User: A phenylalanine at the head of a greasy helical stretch marks this site on polyhydroxyalkanoic acid synthase from Corallincola.

The target is: MAAILLVRAHDLGHDKVRELSEKVADKLAEKYGIEWQWQEELLIFTHDGGADGHLRPTEHQLEISIKLGFMLSLFKDSIETSINEQLDRLLS

The starting antibody Fv is: VH: QVQLVESGGGLIQPGGSLRLSCAVSGFSISTALLTWVRQAPGKGLEWVSVIFLSFPPNYADSVVGRFTISRDNSKNTLYLQMNSLRAEDTAVYYCASTVFDEEEESVDDYWGQGTLVTVSS VL: DIQMTQSPSTLSASVGDRVTITCRASQSIFTSLAWYQQKPGKAPKLLIYDASTLLSGVPSRFSGSGSGTEFTLTISSLQPDDFATYYCQQYFIFPKSTFGQGTKVDIK

Predicted complex (target, then binder):
């Protein structure tokens, strides 16, 4: 089992970072076929390949936590690189 | 007992089409990493295509736009539709699968015997 | 695309020899590298993934090492069953992959 944990600072404020979180989730759904929903302050997502995780937007940070099942853990470095590139574009 | 059996190879003229099948027994293909790999006579291995879960299928540059990978989970069968065939597509085509064995916490690797596709006038 | 270059292309060795095969990636692939064995007329067989992890049932004389751009497959004491062609494969650009050109291990 492997995990990806990313934390990014931002100056968007709570409402805008929640909207950004939905944009990130929609991109992941489009690219990887995840399903997502809000659960209070967390955007929860799952993938049928054995991945689940959440985005936690706060006033000054966006946290992303992903647990990877064994098969997807083989691609951890690639997935993490791809997510970081998406975050760089969206938070620039 | 795990078995992958390719079929549908043969002799075809350039520009023709063939559909390869890979019948799988011994595990469910629905969660497996499924690939096609080809080997021209006397040459090395060339990765061709992959289908895995809900990820978009993907292809080598040499075949993109001409080949389509698909699967039918109810028949436990993987397919490769090959259109606009060229002489350089001549090869033995293998289907292969990588499967996680939860009991042993290990990866298993399975290959078929290959099916020969010859593209010649 | 990531090119994978193997060396040597061919080697001759005797039973009992230590054999080392090198694979170089055109860019960092971290540890997203696999090694395969293929005998004439047979399908390939996965030996190692994640650069150094042996599949269940692969003899312990096989080992893999490396990260980034340089990787090695080592057979500590070559056996008659090991005369074959060996391929490395990168799978870093998920879901695409590429193979090296192969290394043939012949009997001396």
């Amino acid at each position: 089992m492997a995990a990806i944990l990313l934390v990014r600072a931002h100056d968007l404020g709570h409402d805008k970072v929640r909207e950004l979180s939905e944009k990130v989730a929609d991109k992941l759904a489009e690219k990887y076929g995840i399903e997502w929903q809000w659960q209070e302050e967390l955007l929860i997502f799952t993938h049928d390949g054995g991945a689940d995780g959440h985005l936690r937007p706060t006033e000054h940070q966006l946290e992303i936590s992903i647990k990877l099942g064994f098969m997807l853990s083989l691609f951890k470095d690639s997935i993490e690189t791809s997510i970081n590139e998406q975050l760089d574009r969206l938070l620039s | 007992q795990v078995q992958l059996v390719e079929s549908g190879g043969g002799l075809i003229q350039p520009g023709g089409s063939l559909r390869l099948s890979c019948a799988v027994s011994g595990f469910s293909i629905s969660t497996a990493l499924l690939t096609w790999v080809r080997q021209a006579p006397g040459k090395g291995l060339e990765w061709v295509s992959v289908i895995f879960l809900s990820f978009p299928p993907n292809y080598a540059d040499s075949v993109v736009g001409r080949f389509t990978i698909s699967r039918d989970n109810s028949k436990n069968t993987l397919y490769l539709q090959m259109n606009s065939l060229r002489a350089e597509d001549t090869a033995v085509y293998y289907c292969a699968s990588t499967v996680f064995d939860e009991e042993e916490e290990s990866v298993d690797d399975y290959w078929g015997q290959g099916t020969l596709v010859t593209v010649s006038s | 695309d990531i090119q994978m270059t193997q060396s040597p292309s061919t080697l001759s060795a005797s039973v009992g020899d230590r054999v080392t095969i090198t694979c170089r990636a055109s860019q960092s692939i971290f540890t997203s590298l696999a090694w395969y064995q293929q005998k004439p007329g047979k399908a390939p067989k996965l030996l190692i993934y994640d650069a150094s992890t042996l599949l269940s049932g692969v003899p312990s004389r096989f080992s893999g090492s490396g990260s980034g751009t340089e990787f090695t497959l080592t057979i500590s004491s070559l056996q008659p069953d090991d005369f074959a062609t060996y391929y490395c494969q990168q799978y870093f650009i998920f879901p695409k992959s590429t193979f090296g050109q192969g290394t043939k291990v012949d009997i001396k």

How do they meet?

Model: The structures and binding effects are all computed, so they are plausible estimates rather than measurements. Numbering runs sequentially along each chain, without an antibody scheme. Heavy CDR-H3 covers target Phe70 and Met71, while CDR-H2 reaches target Tyr32, His47 and Leu72. Light-chain aromatics lie against target Leu74, Phe75, Asp77 and Ser78.

User: Is the heavy F100V mutant expected to keep, gain or lose binding?

Model: It is likely to gain a great deal, and becomes the working design. In CDR-H3, valine touches target Phe70 and Met71 just as phenylalanine does. But heavy Leu33 now reaches target Met71, and heavy Glu102 rests against target Phe70 and hydrogen-bonds to its backbone. The smaller side chain probably lets its neighbours settle closer.

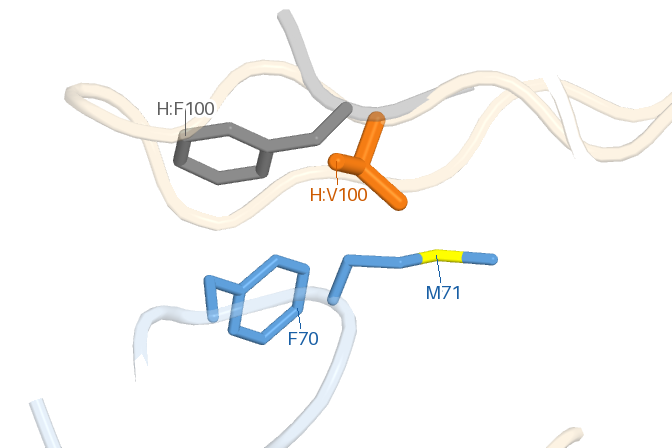
Heavy F100V beside target Phe70 and Met71, with the old side chain gray, the new one orange and target residues blue. In every panel, a dashed line is a polar contact in that particular model; the text goes by what most predictions agree on, which may be fewer bonds.

User: Is light Y49L tolerated without loss of affinity?

Model: No, predicted affinity falls, so tyrosine stays. This framework residue lies against target Leu74, whereas leucine makes no lasting contact. Although hydrophobic, leucine apparently lacks the ring's reach.

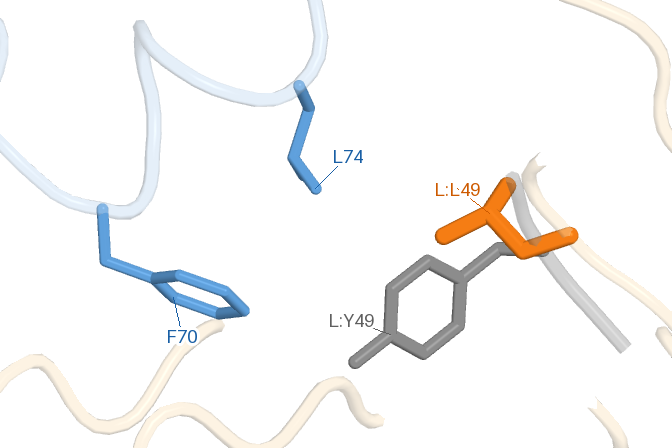
Light Y49L with target Phe70 and Leu74.

User: Does heavy T98M make the association less stable?

Model: No, modelled stability is about the same, and the edit is not kept. Threonine in CDR-H3 contacts target Met71, and the longer methionine adds target Leu74. The cost of ordering a flexible side chain may offset the extra contact.

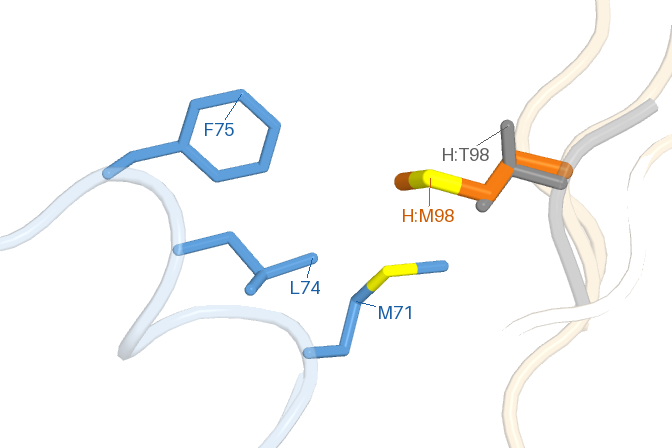
Heavy T98M with target Met71, Leu74 and Phe75.

User: Should heavy V50M keep, gain or lose binding?

Model: It is likely to gain, and joins the working design. Neither residue at this CDR-H2 position touches the target consistently. Heavy Leu53 loses contact with target Gly49, and heavy Ser54 loses hydrogen bonds to target His47 and the Gly33 backbone. These contacts do not explain the improvement.

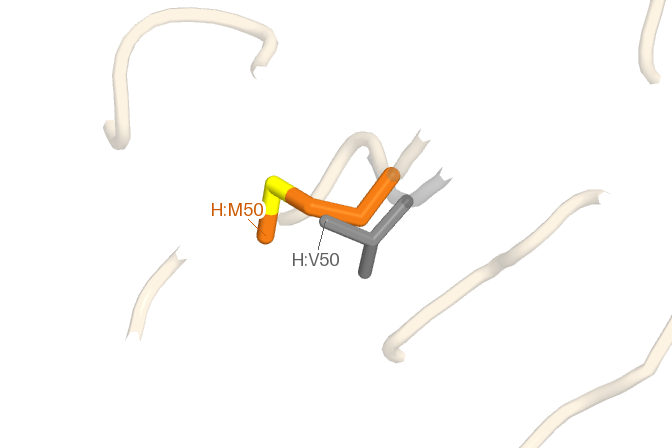
Heavy V50M, with no target residue near enough to draw.

User: Can the design take heavy E102K without losing affinity?

Model: No, computed affinity drops sharply, so glutamate stays. From CDR-H3 it hydrogen-bonds to the backbone of target Phe70 and Met71 and leans on Phe70, while lysine holds no stable contact. A carboxylate can accept hydrogen bonds from the free backbone NH groups at the start of a helix. Lysine cannot, which probably accounts for the loss.

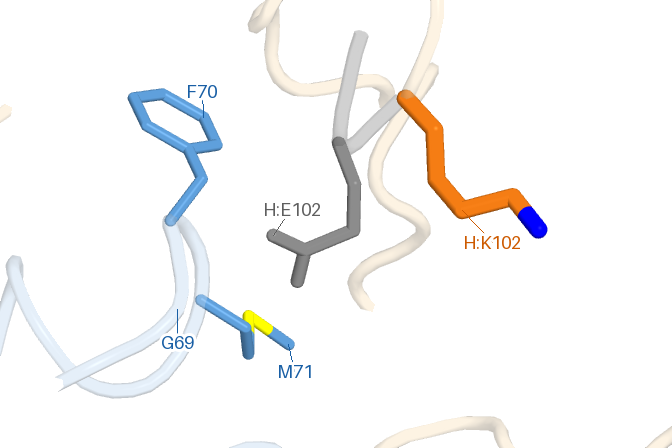
Heavy E102K with target Gly69, Phe70 and Met71.

User: Does the reversal, heavy V100F, destabilize the association?

Model: Yes, it is predicted to be far less stable, and valine stays. Phenylalanine still meets target Phe70 and Met71, but heavy Leu33 leaves Met71, and heavy Glu102 loses its packing and backbone bond with Phe70. Heavy Ser54 regains its bonds to target Gly33 and His47 without making up the difference. Again, the ring seems to keep its neighbours away.

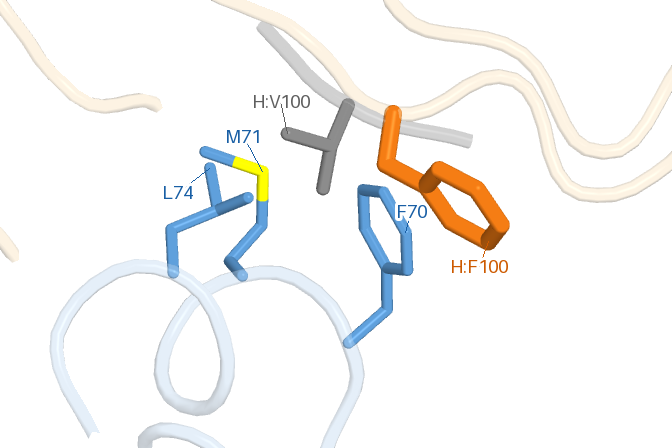
Heavy V100F with target Phe70, Met71 and Leu74.

User: What is expected of binding with heavy V100A + light K96S?

Model: A large loss is likely, and neither edit is kept. Alanine retains target Met71 but loses Phe70, while heavy Leu33 picks up target Phe75. Light position 96, in CDR-L3, has no persistent target contact before or after. Alanine may be too short to cover the patch, though its effect cannot be separated from the light-chain edit.

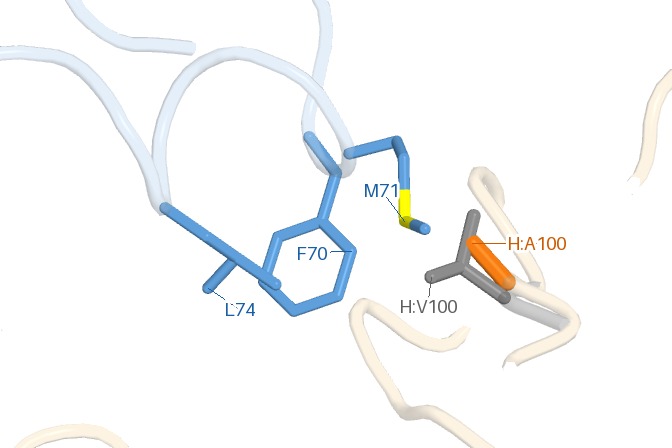
Heavy V100A with target Phe70, Met71 and Leu74.

User: Is heavy L34N + L53T tolerated without loss of affinity?

Model: Yes, predicted affinity even improves, and both edits enter the working design. In CDR-H2, heavy Leu53 touches target Asp48, whereas threonine touches both Asp48 and Gly49. Heavy position 34, in CDR-H1, makes no regular contact either way. Heavy Phe52 gains target Gly49 and heavy Glu102 gains target Gly69, while heavy Leu33 eases off target Met71. A smaller, polar residue may suit the target's Asp48 loop, but neither edit can be credited alone.

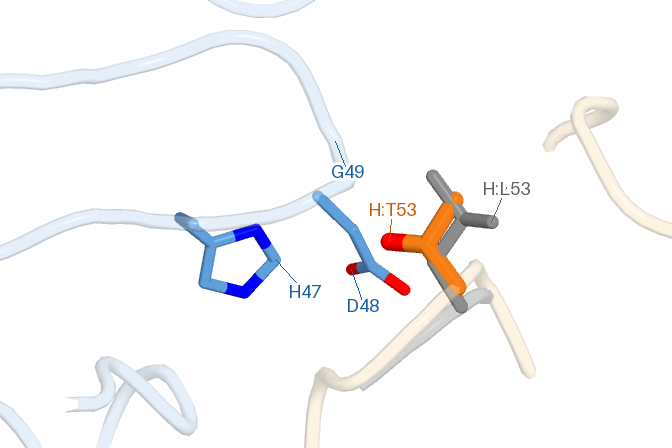
Heavy L53T with target His47, Asp48 and Gly49.

User: Does light T31D + S32G make the complex less stable?

Model: Yes, modelled stability declines, and the pair is dropped. In CDR-L1, aspartate grazes target Asp77 as threonine does, and glycine loses serine's faint contact with target Leu74. Repulsion between the aspartates or a looser loop could be responsible.

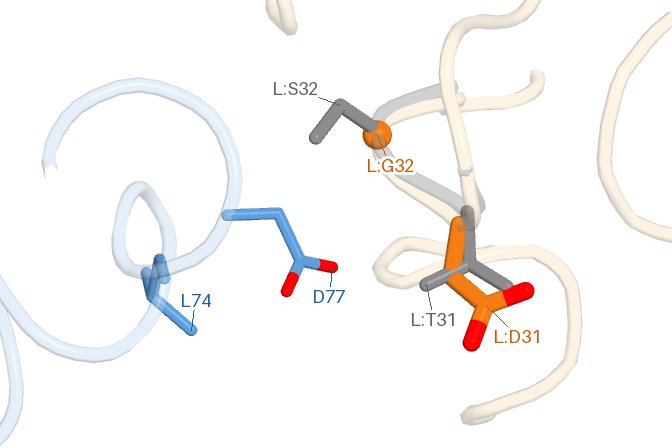
Light T31D + S32G with target Leu74 and Asp77.

User: Would light T31I keep, gain or lose binding?

Model: It is likely to lose binding, so threonine remains. Its glancing contact with target Asp77 disappears with isoleucine. A small, neutral, polar residue may be best beside that carboxylate, though so slight a contact is thin evidence.

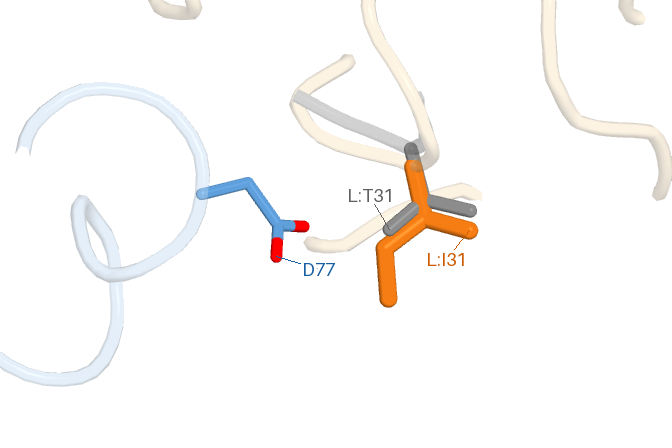
Light T31I with target Asp77.

User: Is heavy T98M tolerated in the current working design?

Model: Yes, with expected affinity about unchanged, and it is not carried forward. Threonine now only brushes target Met71, while methionine presses against target Met71, Leu74 and Phe75. Heavy Leu33 also gains target Phe75, and light Phe94 gains a backbone hydrogen bond with target Ser78. Once more, the added contacts bring no clear benefit.

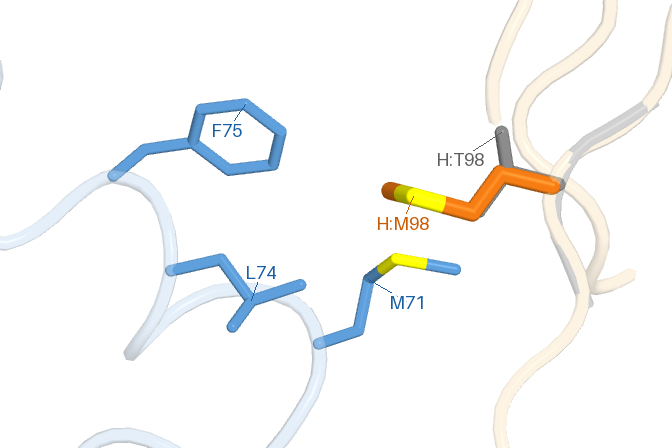
Heavy T98M with target Met71, Leu74 and Phe75.

User: Does heavy F52Y weaken the association?

Model: No, computed stability is much the same, and phenylalanine stays. Both rings contact target Gly49 and Met71 from CDR-H2. Tyrosine adds a hydrogen bond to the Gly49 backbone but gives up target Leu72, while heavy Ser54 bonds again to target Gly33 and His47. The polar gains may balance the lost hydrophobic contact.

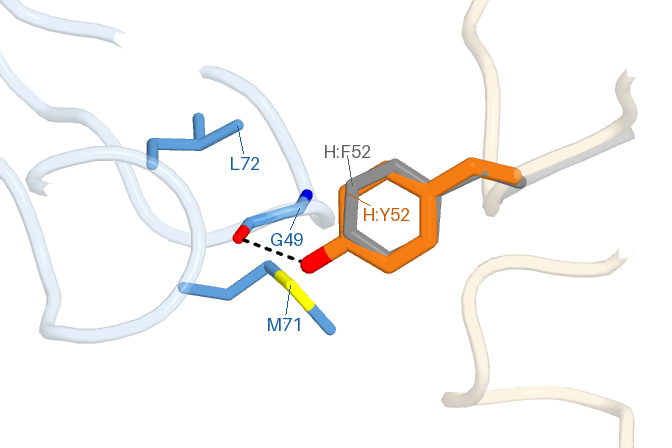
Heavy F52Y with target Gly49, Met71 and Leu72.

User: How is binding expected to fare in the light F94I mutant?

Model: It is likely to weaken, so the edit is left out. Both residues touch target Phe75 from CDR-L3, and heavy Leu33 gains contact there too. The contacts alone do not explain the loss, but one aromatic ring may fit against another better than a branched chain does.

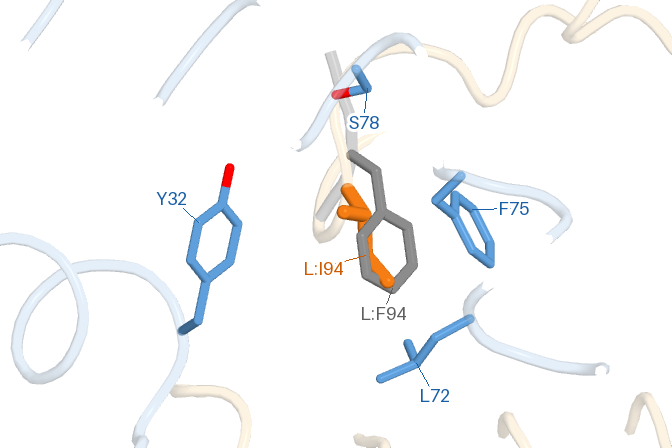
Light F94I with target Tyr32, Leu72, Phe75 and Ser78.

User: Does affinity hold with heavy S106T?

Model: Yes, predicted affinity is about level, and the working design keeps serine. Either residue merely skims target Phe70 from CDR-H3, so the extra methyl group seems to have little to do.

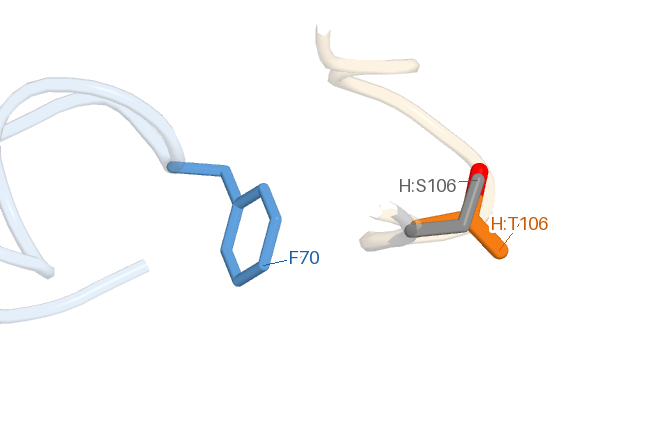
Heavy S106T with target Phe70.

User: Does heavy L33P make the association less stable?

Model: Yes, it is modelled as less stable, and leucine stays. In CDR-H1, leucine lightly touches target Met71 and Phe75. Proline sits more firmly on Met71 but leaves Phe75, and heavy Phe52 loses target Gly49. Proline's constrained backbone may shift the neighbouring loop.

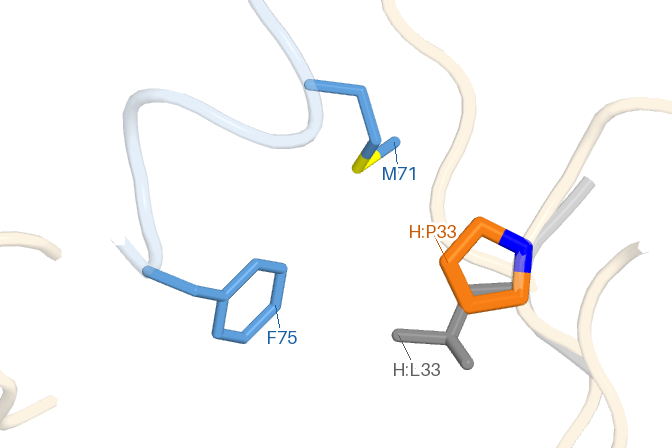
Heavy L33P with target Met71 and Phe75.

User: Which design is best overall?

Model: The one carrying heavy L34N + V50M + L53T + F100V, with the light chain unchanged. It is predicted to bind far better than the start, and its interface is modelled with confidence.

Its sequence is: VH: QVQLVESGGGLIQPGGSLRLSCAVSGFSISTALNTWVRQAPGKGLEWVSMIFTSFPPNYADSVVGRFTISRDNSKNTLYLQMNSLRAEDTAVYYCASTVVDEEEESVDDYWGQGTLVTVSS VL: DIQMTQSPSTLSASVGDRVTITCRASQSIFTSLAWYQQKPGKAPKLLIYDASTLLSGVPSRFSGSGSGTEFTLTISSLQPDDFATYYCQQYFIFPKSTFGQGTKVDIK

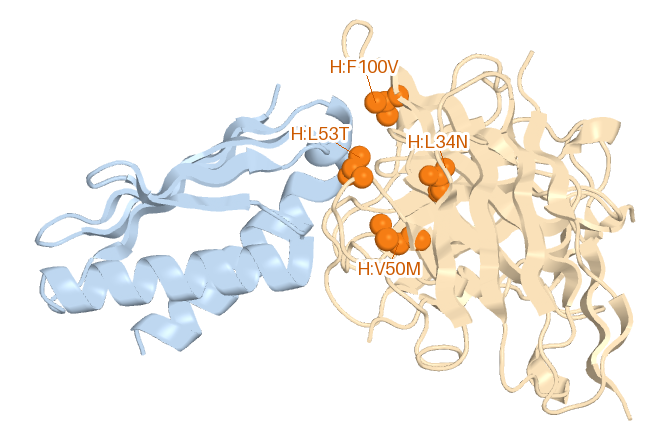
The whole final complex, with the target pale blue, the binder pale orange and side chains that differ from the start as orange spheres.

User: What does this target want from a binder?

Model: The predictions favor a close fit around target Phe70 and Met71. That means a compact hydrophobic residue, valine, at heavy 100, and glutamate at heavy 102 to hydrogen-bond with the target backbone. They also favor aromatics further along the helix, with light Tyr49 on target Leu74 and light Phe94 on target Phe75. Light Phe30, Tyr91 and Phe92 and heavy Phe55 add to this aromatic surface, though no mutant tests them.

Heavy 52 accepts phenylalanine or tyrosine. Methionine is favored at heavy 50 for reasons the contacts leave unclear, and heavy Asn34 and Thr53 are favored as a pair.

The predictions argue against phenylalanine at heavy 100, lysine at heavy 102, proline at heavy 33, isoleucine at light 31, and the aliphatic replacements tried at light 49 and 94. Alanine at heavy 100, aspartate at light 31 and glycine at light 32 are suspect, but appear only in paired edits. Extra bulk at heavy 98 or 106 brings no predicted gain, even where it adds contacts.